The target is a protein-disulfide isomerase from Bacteroidota, possibly a single domain of it.

Target sequence: MRKTILIFSVLLIGLYSCNYKEKKAEREAKEDVIKSTLIKVRQEVPEFTFITLSNDTVNINALKGKIVFMNFFATSCPICIKELPFIESDIWAKHKDNKNFELIVFGREHNADEMISFKEKTGYTFNIVPDPGRKIYSLFAERYIPRNIVLDREGRIIYQATGFDDKEFAKLKETIEKELSKQ

Starting minibinder sequence: MSLEELLKIMRPYRQAEVGAAFVKDPEEREKRYEKARKMFLEQLKKYPDPEEVAAKAFAYYRYFDIE

Predicted structure:
Amino acid sequence: MRKTILIFSVLLIGLYSCNYKEKKAEREAKEDVIKSTLIKVRQEVPEFTFITLSNDTVNINALKGKIVFMNFFATSCPICIKELPFIESDIWAKHKDNKNFELIVFGREHNADEMISFKEKTGYTFNIVPDPGRKIYSLFAERYIPRNIVLDREGRIIYQATGFDDKEFAKLKETIEKELSKQ
Amino acid sequence: MSLEELLKIMRPYRQAEVGAAFVKDPEEREKRYEKARKMFLEQLKKYPDPEEVAAKAFAYYRYFDIE
């Protein structure tokens, strides 16, 4: 008599111990952010012009051929202020001499004098431009910053995210690196 | 609690964090972040369900809206 040994695999499903209230709140906030977003991945970037702190007028379409990283912030936004040093050190410092890369940091609702003062106070070397009245921001979203958007060389949106955390920032960096490695 | 009331009660916490973000010494900066968080959590005790309010506040912490 052969005994058939039935091996029961107890699949230890790692029950993630998540607070129900925290998960619900995170889902609701994420849905609110999605609702406020006016652009999607694979879309052509909306056409607009911006004015640099040196008073040059630039049309976004003149940046075709480059990988373009756009950030929207405000000086009163604490999570934005936490993000900016990483943008400087991990993205701008690494890629600033690459002629196929552009970074533009938009001060949502800030005028040129405010952006000059902020750049002097912080010492950031990336390009900061004013966005008075949310004229540019309003093409991308209704609410919430920071917003990070990456354009490919054809001016298509290939990445967009709102807010700042380590995982999302790593994905932002990976997207930029991957696109820059392409011919 | 409405989103507007939540954002209003978060205002002092966010202001303290903006101030802390410009502190150059990383250890002092982290102490100020922790102090700001602690004061905010203490403030929440006066609401009927402070765990729910905290969950909502921290879900929105990574985003900023105009007040």

All structures and binding outcomes here are computer predictions, not measurements.

The first step combines A55R, in the binder's third helix, with R62Q, in the loop that follows, and the modelled interface is about as good as before. R55 extends the alanine's contact with target E22 to K21 and A25, while Q62 still hydrogen-bonds to the backbone of target F164. Binder E17 and D49 lose their salt bridges, which may offset the added packing. The starting design stays.

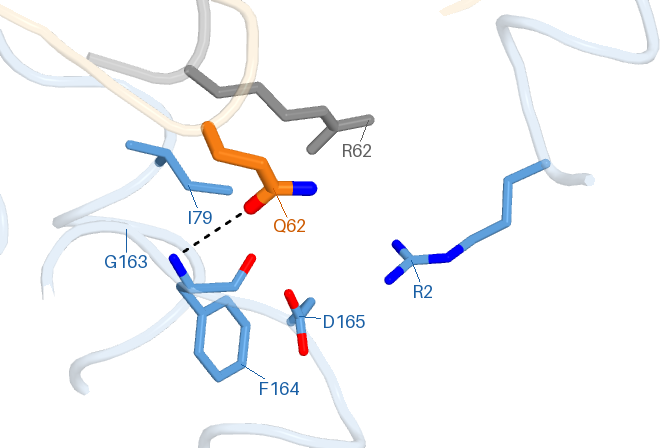
R62Q near target G163, F164 and D165, with the old side chain in gray, the new one in orange and target residues in blue. Only one of the repeated predictions is pictured each time, with dashes for its possible hydrogen bonds; the discussion ignores those that don't recur across predictions.

F64L, in the same loop, leaves the ranking essentially unchanged and is not kept. Leucine gives up the ring's packing against target S76, C77, P78 and I145, but retains the backbone hydrogen bond to I145. That bond, together with a new contact between binder Y61 and target P78, may cushion the loss.

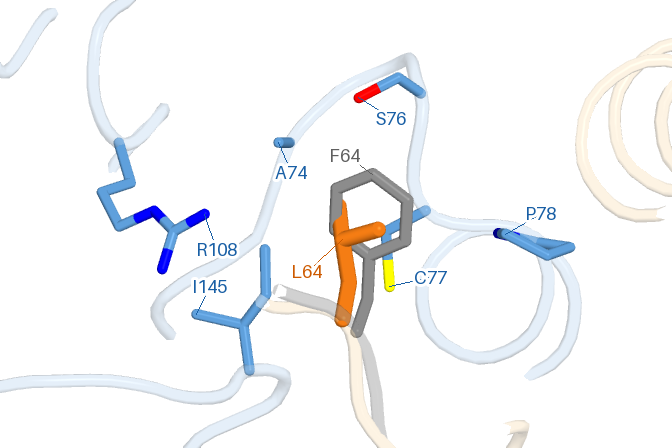
F64L among target S76, C77, P78 and I145.

With E17D in the first helix and A55I in the third, the design ranks worse. The shorter D17 still touches target P78 and pairs with K82, and I55 adds target K21 to its contact with E22. However, binder A21 and F22 lose their packing on target I81, and F22 also leaves F118. The first helix may sit less snugly, though this step cannot separate the two replacements.

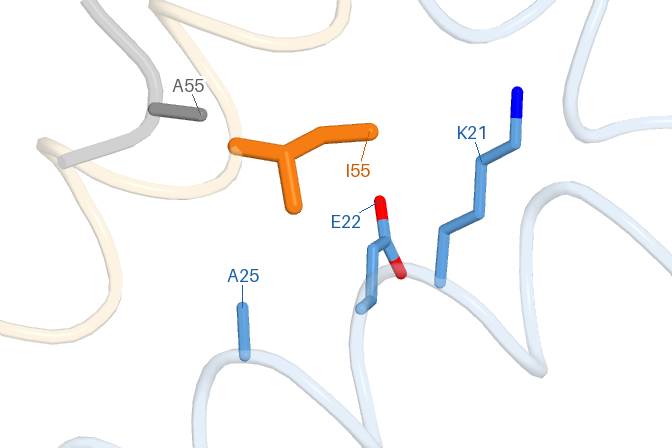
A55I beside target K21, E22 and A25.

Next comes R14Y, in the first helix, and the modelled interface improves. Both side chains lie against target P78, but a flat aromatic ring is plausibly a better partner for proline than a flexible, charged arginine. Binder Y61 also gains contact with target P78 and I79, and Y63 with target A29, although R62 loses its backbone bond to target F164. This becomes the best design so far, and Y14 is carried forward.

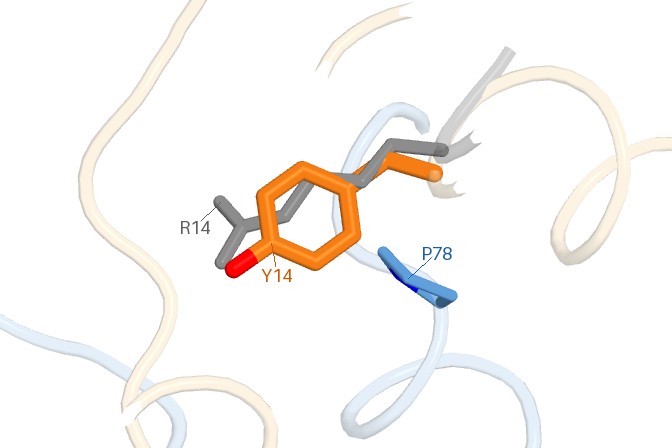
R14Y next to target P78.

F64Y has no appreciable predicted effect. Tyrosine preserves the phenylalanine's contacts and adds hydrogen bonds to the side chain and backbone of target S76. A hydroxyl must give up water to make such bonds, which may explain the lack of a net gain. F64 stays.

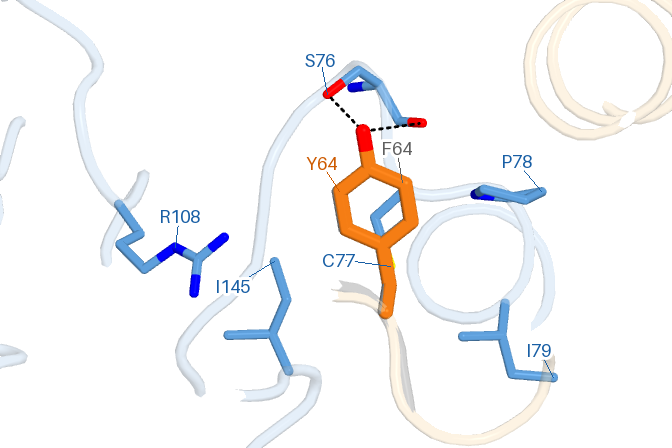
F64Y with target S76, C77, P78 and I145.

Pairing A59G in the third helix with Y63R in the loop is expected to give a far weaker binder. Glycine loses most of the alanine's packing on target A25 and E26, and generally destabilizes helices. Y63 lay across target A29, V33, Y144, T162 and G163; arginine instead forms salt bridges with target E26 and D165 and approaches the like charge of K30. The binder shifts, and its Y60 and Y61 lose their hydrogen bonds to target D32 and K82. Either replacement could contribute, and both are dropped.

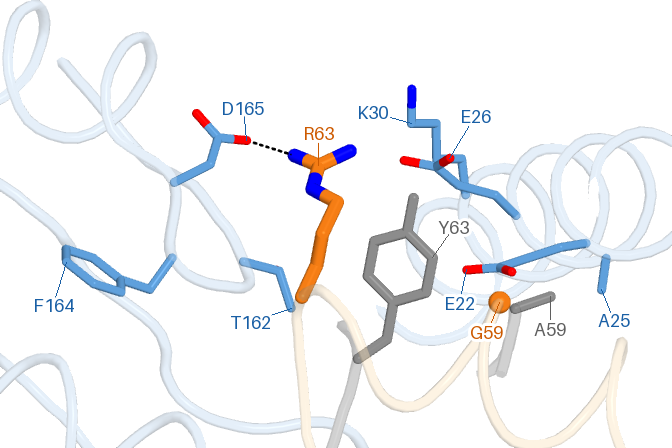
Y63R and A59G near target A25, E26, K30 and D165, with the old binder laid onto the new pose.

Tried alone, A55I ranks level with the best design so far and is set aside. Isoleucine touches target K21 and E22, just as alanine does in this design, while binder D49 loses its salt bridge to K21. This points to E17D as the likelier cause of the earlier decline, although that pair was tried before Y14 was present.

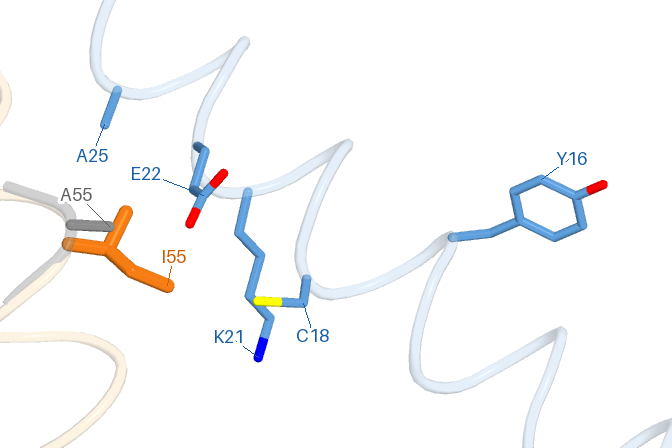
A55I against target K21, E22 and A25.

The following step joins F22L, in the first helix, to E67D at the binder's C terminus, and predicted binding hardly moves. Leucine holds on to target I81 but no longer reaches F118 or K121. D67 gains salt bridges to target R108 and R134 while remaining near the like-charged E109. A loss and a gain may cancel, or both may be minor. Neither replacement is retained.

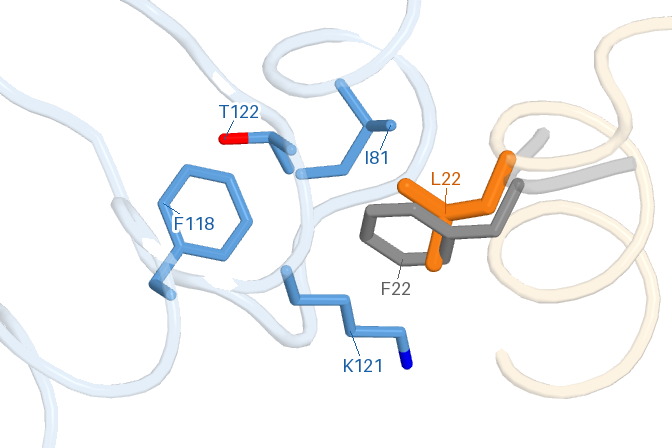
F22L facing target I81, F118, K121 and T122.

Under F22W and D49W, the modelled interface deteriorates sharply. The larger ring at 22 keeps target F118 and K121 and reaches T122, but loses I81. W49, in the loop before the third helix, trades the salt bridge with target K21 for no stable contact. That bridge has vanished before at little cost, so a poor fit at 22 or an awkward tryptophan in the loop seems the likelier explanation.

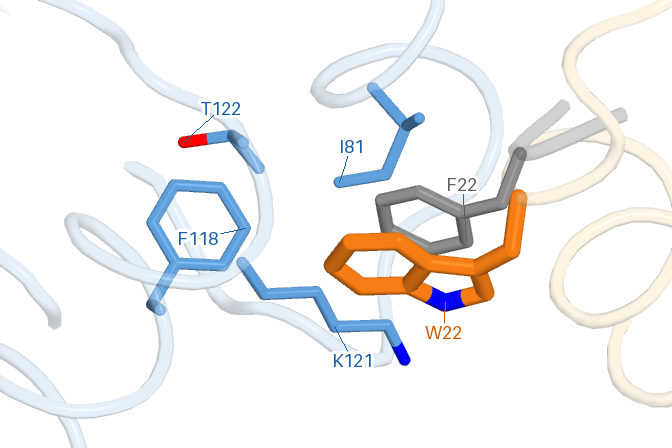
F22W beside target I81, F118, K121 and T122.

E30I, in the second helix, is neutral in the prediction and is not adopted. Neither glutamate nor isoleucine makes a lasting contact with the target, so the added hydrophobic surface apparently has nothing to engage.

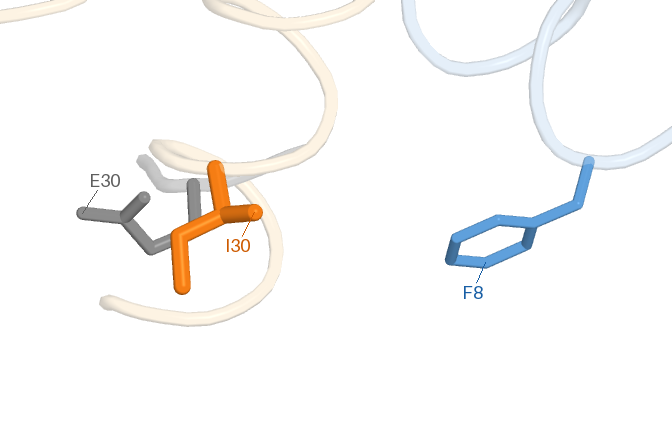
E30I, shown with target F8.

For E17Y, the predicted effect is strongly negative. Tyrosine still packs on target P78 but cannot form the glutamate's salt bridge with K82, and binder Y61 loses contact with P78. The missing charge may not be the whole cause, since the bridge also disappeared in the first step without harm. Taken with E17D, the result suggests that glutamate suits this site in both shape and charge.

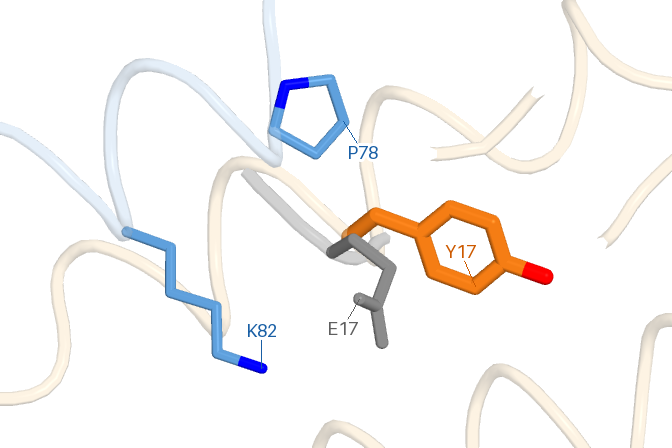
E17Y near target P78 and K82.

E52K and A55D, both in the third helix, leave the modelled interface no better or worse. E52 only grazed target K21, and lysine finds no steady partner. D55 moves from target K21 and E22 to a salt bridge with K23, while binder D49 loses its own bridge. This region seems to accept varied charges without rewarding them, and the best design so far stands.

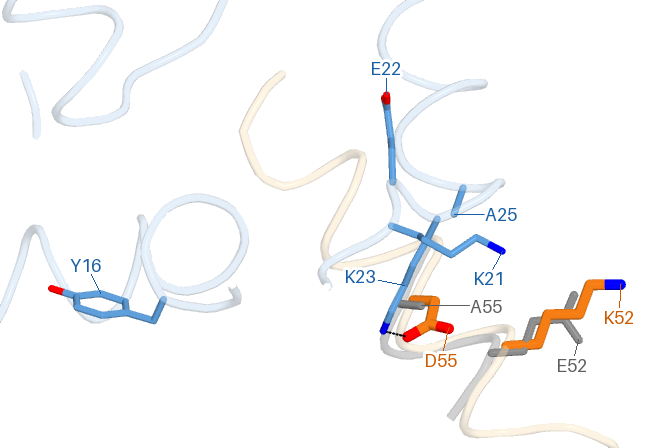
A55D and E52K near target K21, E22 and K23.

Combining F58T, in the third helix, with Y63R produces a design that ranks worse. F58 had no steady target contact, and threonine merely brushes target S9 and L12. R63 pairs with target E26 and keeps V33, Y144 and T162, but loses A29 and G163. Both designs with R63 have declined, suggesting that this surface prefers a ring, though each carries another replacement that could disturb the helix.

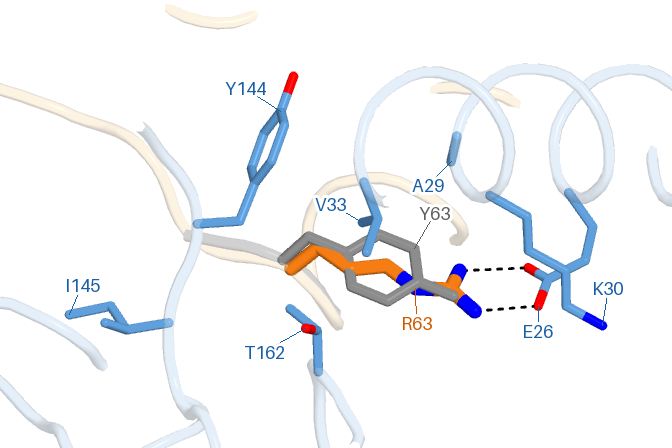
Y63R among target E26, A29, V33, Y144 and T162.

Y33L, in the second helix, is expected to weaken binding. Tyrosine rests against target K82, whereas leucine loses that contact and only skims target T4. Binder A21, F22 and Y61 also lose packing on target I81, F118 and P78, respectively. The ring therefore appears to support neighbouring contacts as well as its own, and Y33 stays.

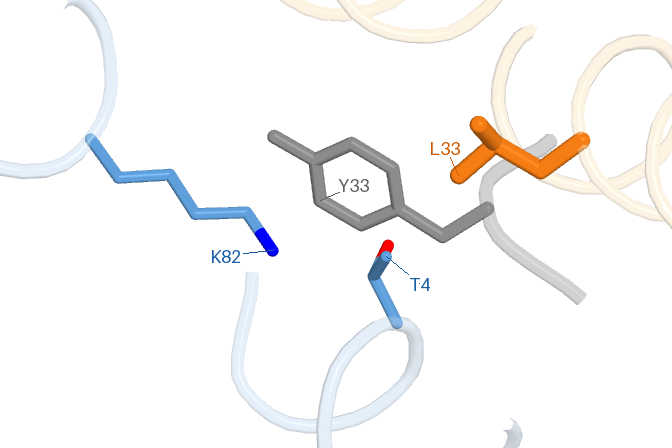
Y33L with target T4 and K82.

When R62P and F64Y enter the loop together, the predicted effect is positive. Proline gives up the arginine's salt bridge to target D165 and only lightly touches I79, I145, P146 and G163. Y64 again adds hydrogen bonds to target S76. Because F64Y alone made no difference on the same design, the gain seems to need the proline, by itself or with the tyrosine. Its contacts explain little, but its rigid backbone may hold the loop in a suitable shape. Both replacements join Y14 in the best design so far.

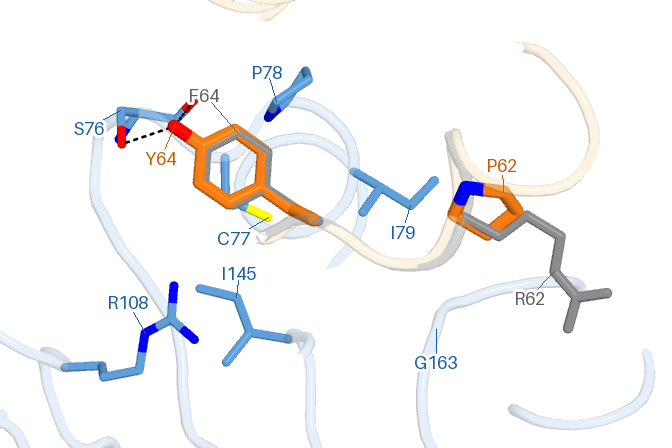
F64Y and R62P near target S76, C77, P78, I79 and I145.

On this new background, A55I again leaves the ranking about where it was. Isoleucine adds target K21 to the contact with E22, and binder D49 once more loses its salt bridge to K21. One contact seems simply to substitute for another, so A55 remains.

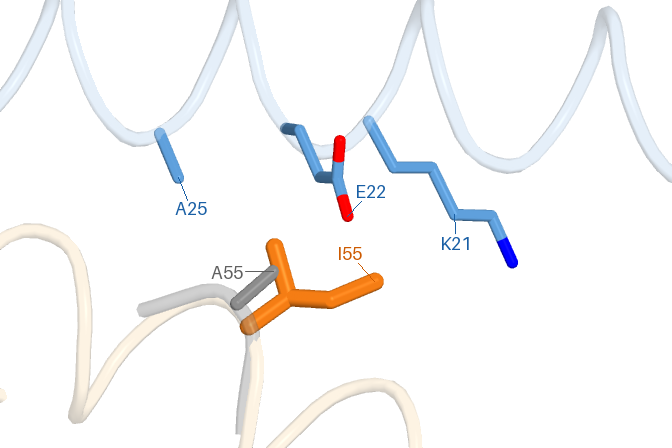
A55I alongside target K21, E22 and A25.

With Y61I, in the third helix, and Y64L, the design ranks far worse. Isoleucine loses the packing on target P78 and the hydrogen bond to K82, retaining only a faint touch on I79. L64 leaves target S76, C77, P78 and I145, backbone bond included, and rests on Y144 instead. Binder D65 also loses salt bridges to target R134 and R143. Leucine at 64 was tolerated earlier with Y61 present, so the cost plausibly comes from losing Y61 or both rings together, though the background differs.

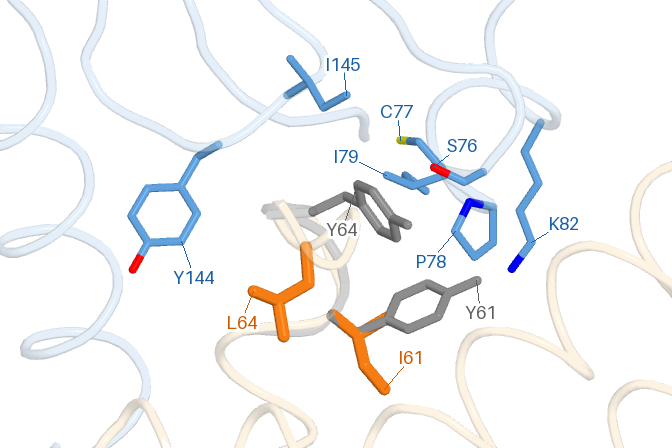
Y64L and Y61I around target S76, P78, I79, K82, Y144 and I145.

The best design overall carries R14Y, R62P and F64Y. It ranks far better than the start, and its interface is predicted with confidence.

Final sequence: MSLEELLKIMRPYYQAEVGAAFVKDPEEREKRYEKARKMFLEQLKKYPDPEEVAAKAFAYYPYYDIE

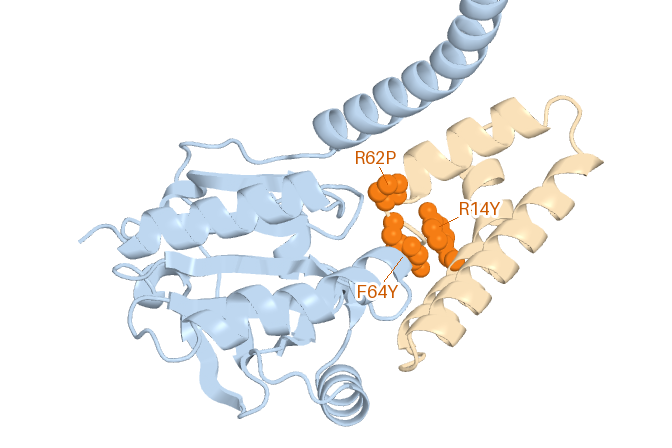
The whole final complex, with the target in pale blue, the binder in pale orange and side chains that differ from the start as orange spheres.

The predictions favor a binder that surrounds the target's S76 to K82 stretch with aromatic rings. Binder Y14, Y61 and Y64 gather around target P78, while E17, Y33 and Y61 meet target K82, through a salt bridge, packing and a hydrogen bond, respectively. Binder V18, A21 and F22 extend this nonpolar surface toward target I81 and F118.

In the binder's C-terminal loop, the predictions favor proline at 62 together with tyrosine at 64, whose backbone bonds to target I145, and a ring at 63 lying on target V33 and Y144. Binder Y60 bonds to target D32, and D65 pairs with target R108, R134 and R143, though neither position was varied. Binder positions 30, 52 and 55 appear tolerant but offer no predicted gain.

The changes to avoid are tyrosine, and probably aspartate, at binder position 17, leucine at 33, and removal of the rings at 61 and 64 together. Arginine at 63, glycine at 59, threonine at 58 and tryptophan at 22 or 49 are also suspect, although each was seen only in combination. Throughout, the predictions favor well-seated rings and a probably stiffer loop over extra salt bridges or bulk alone.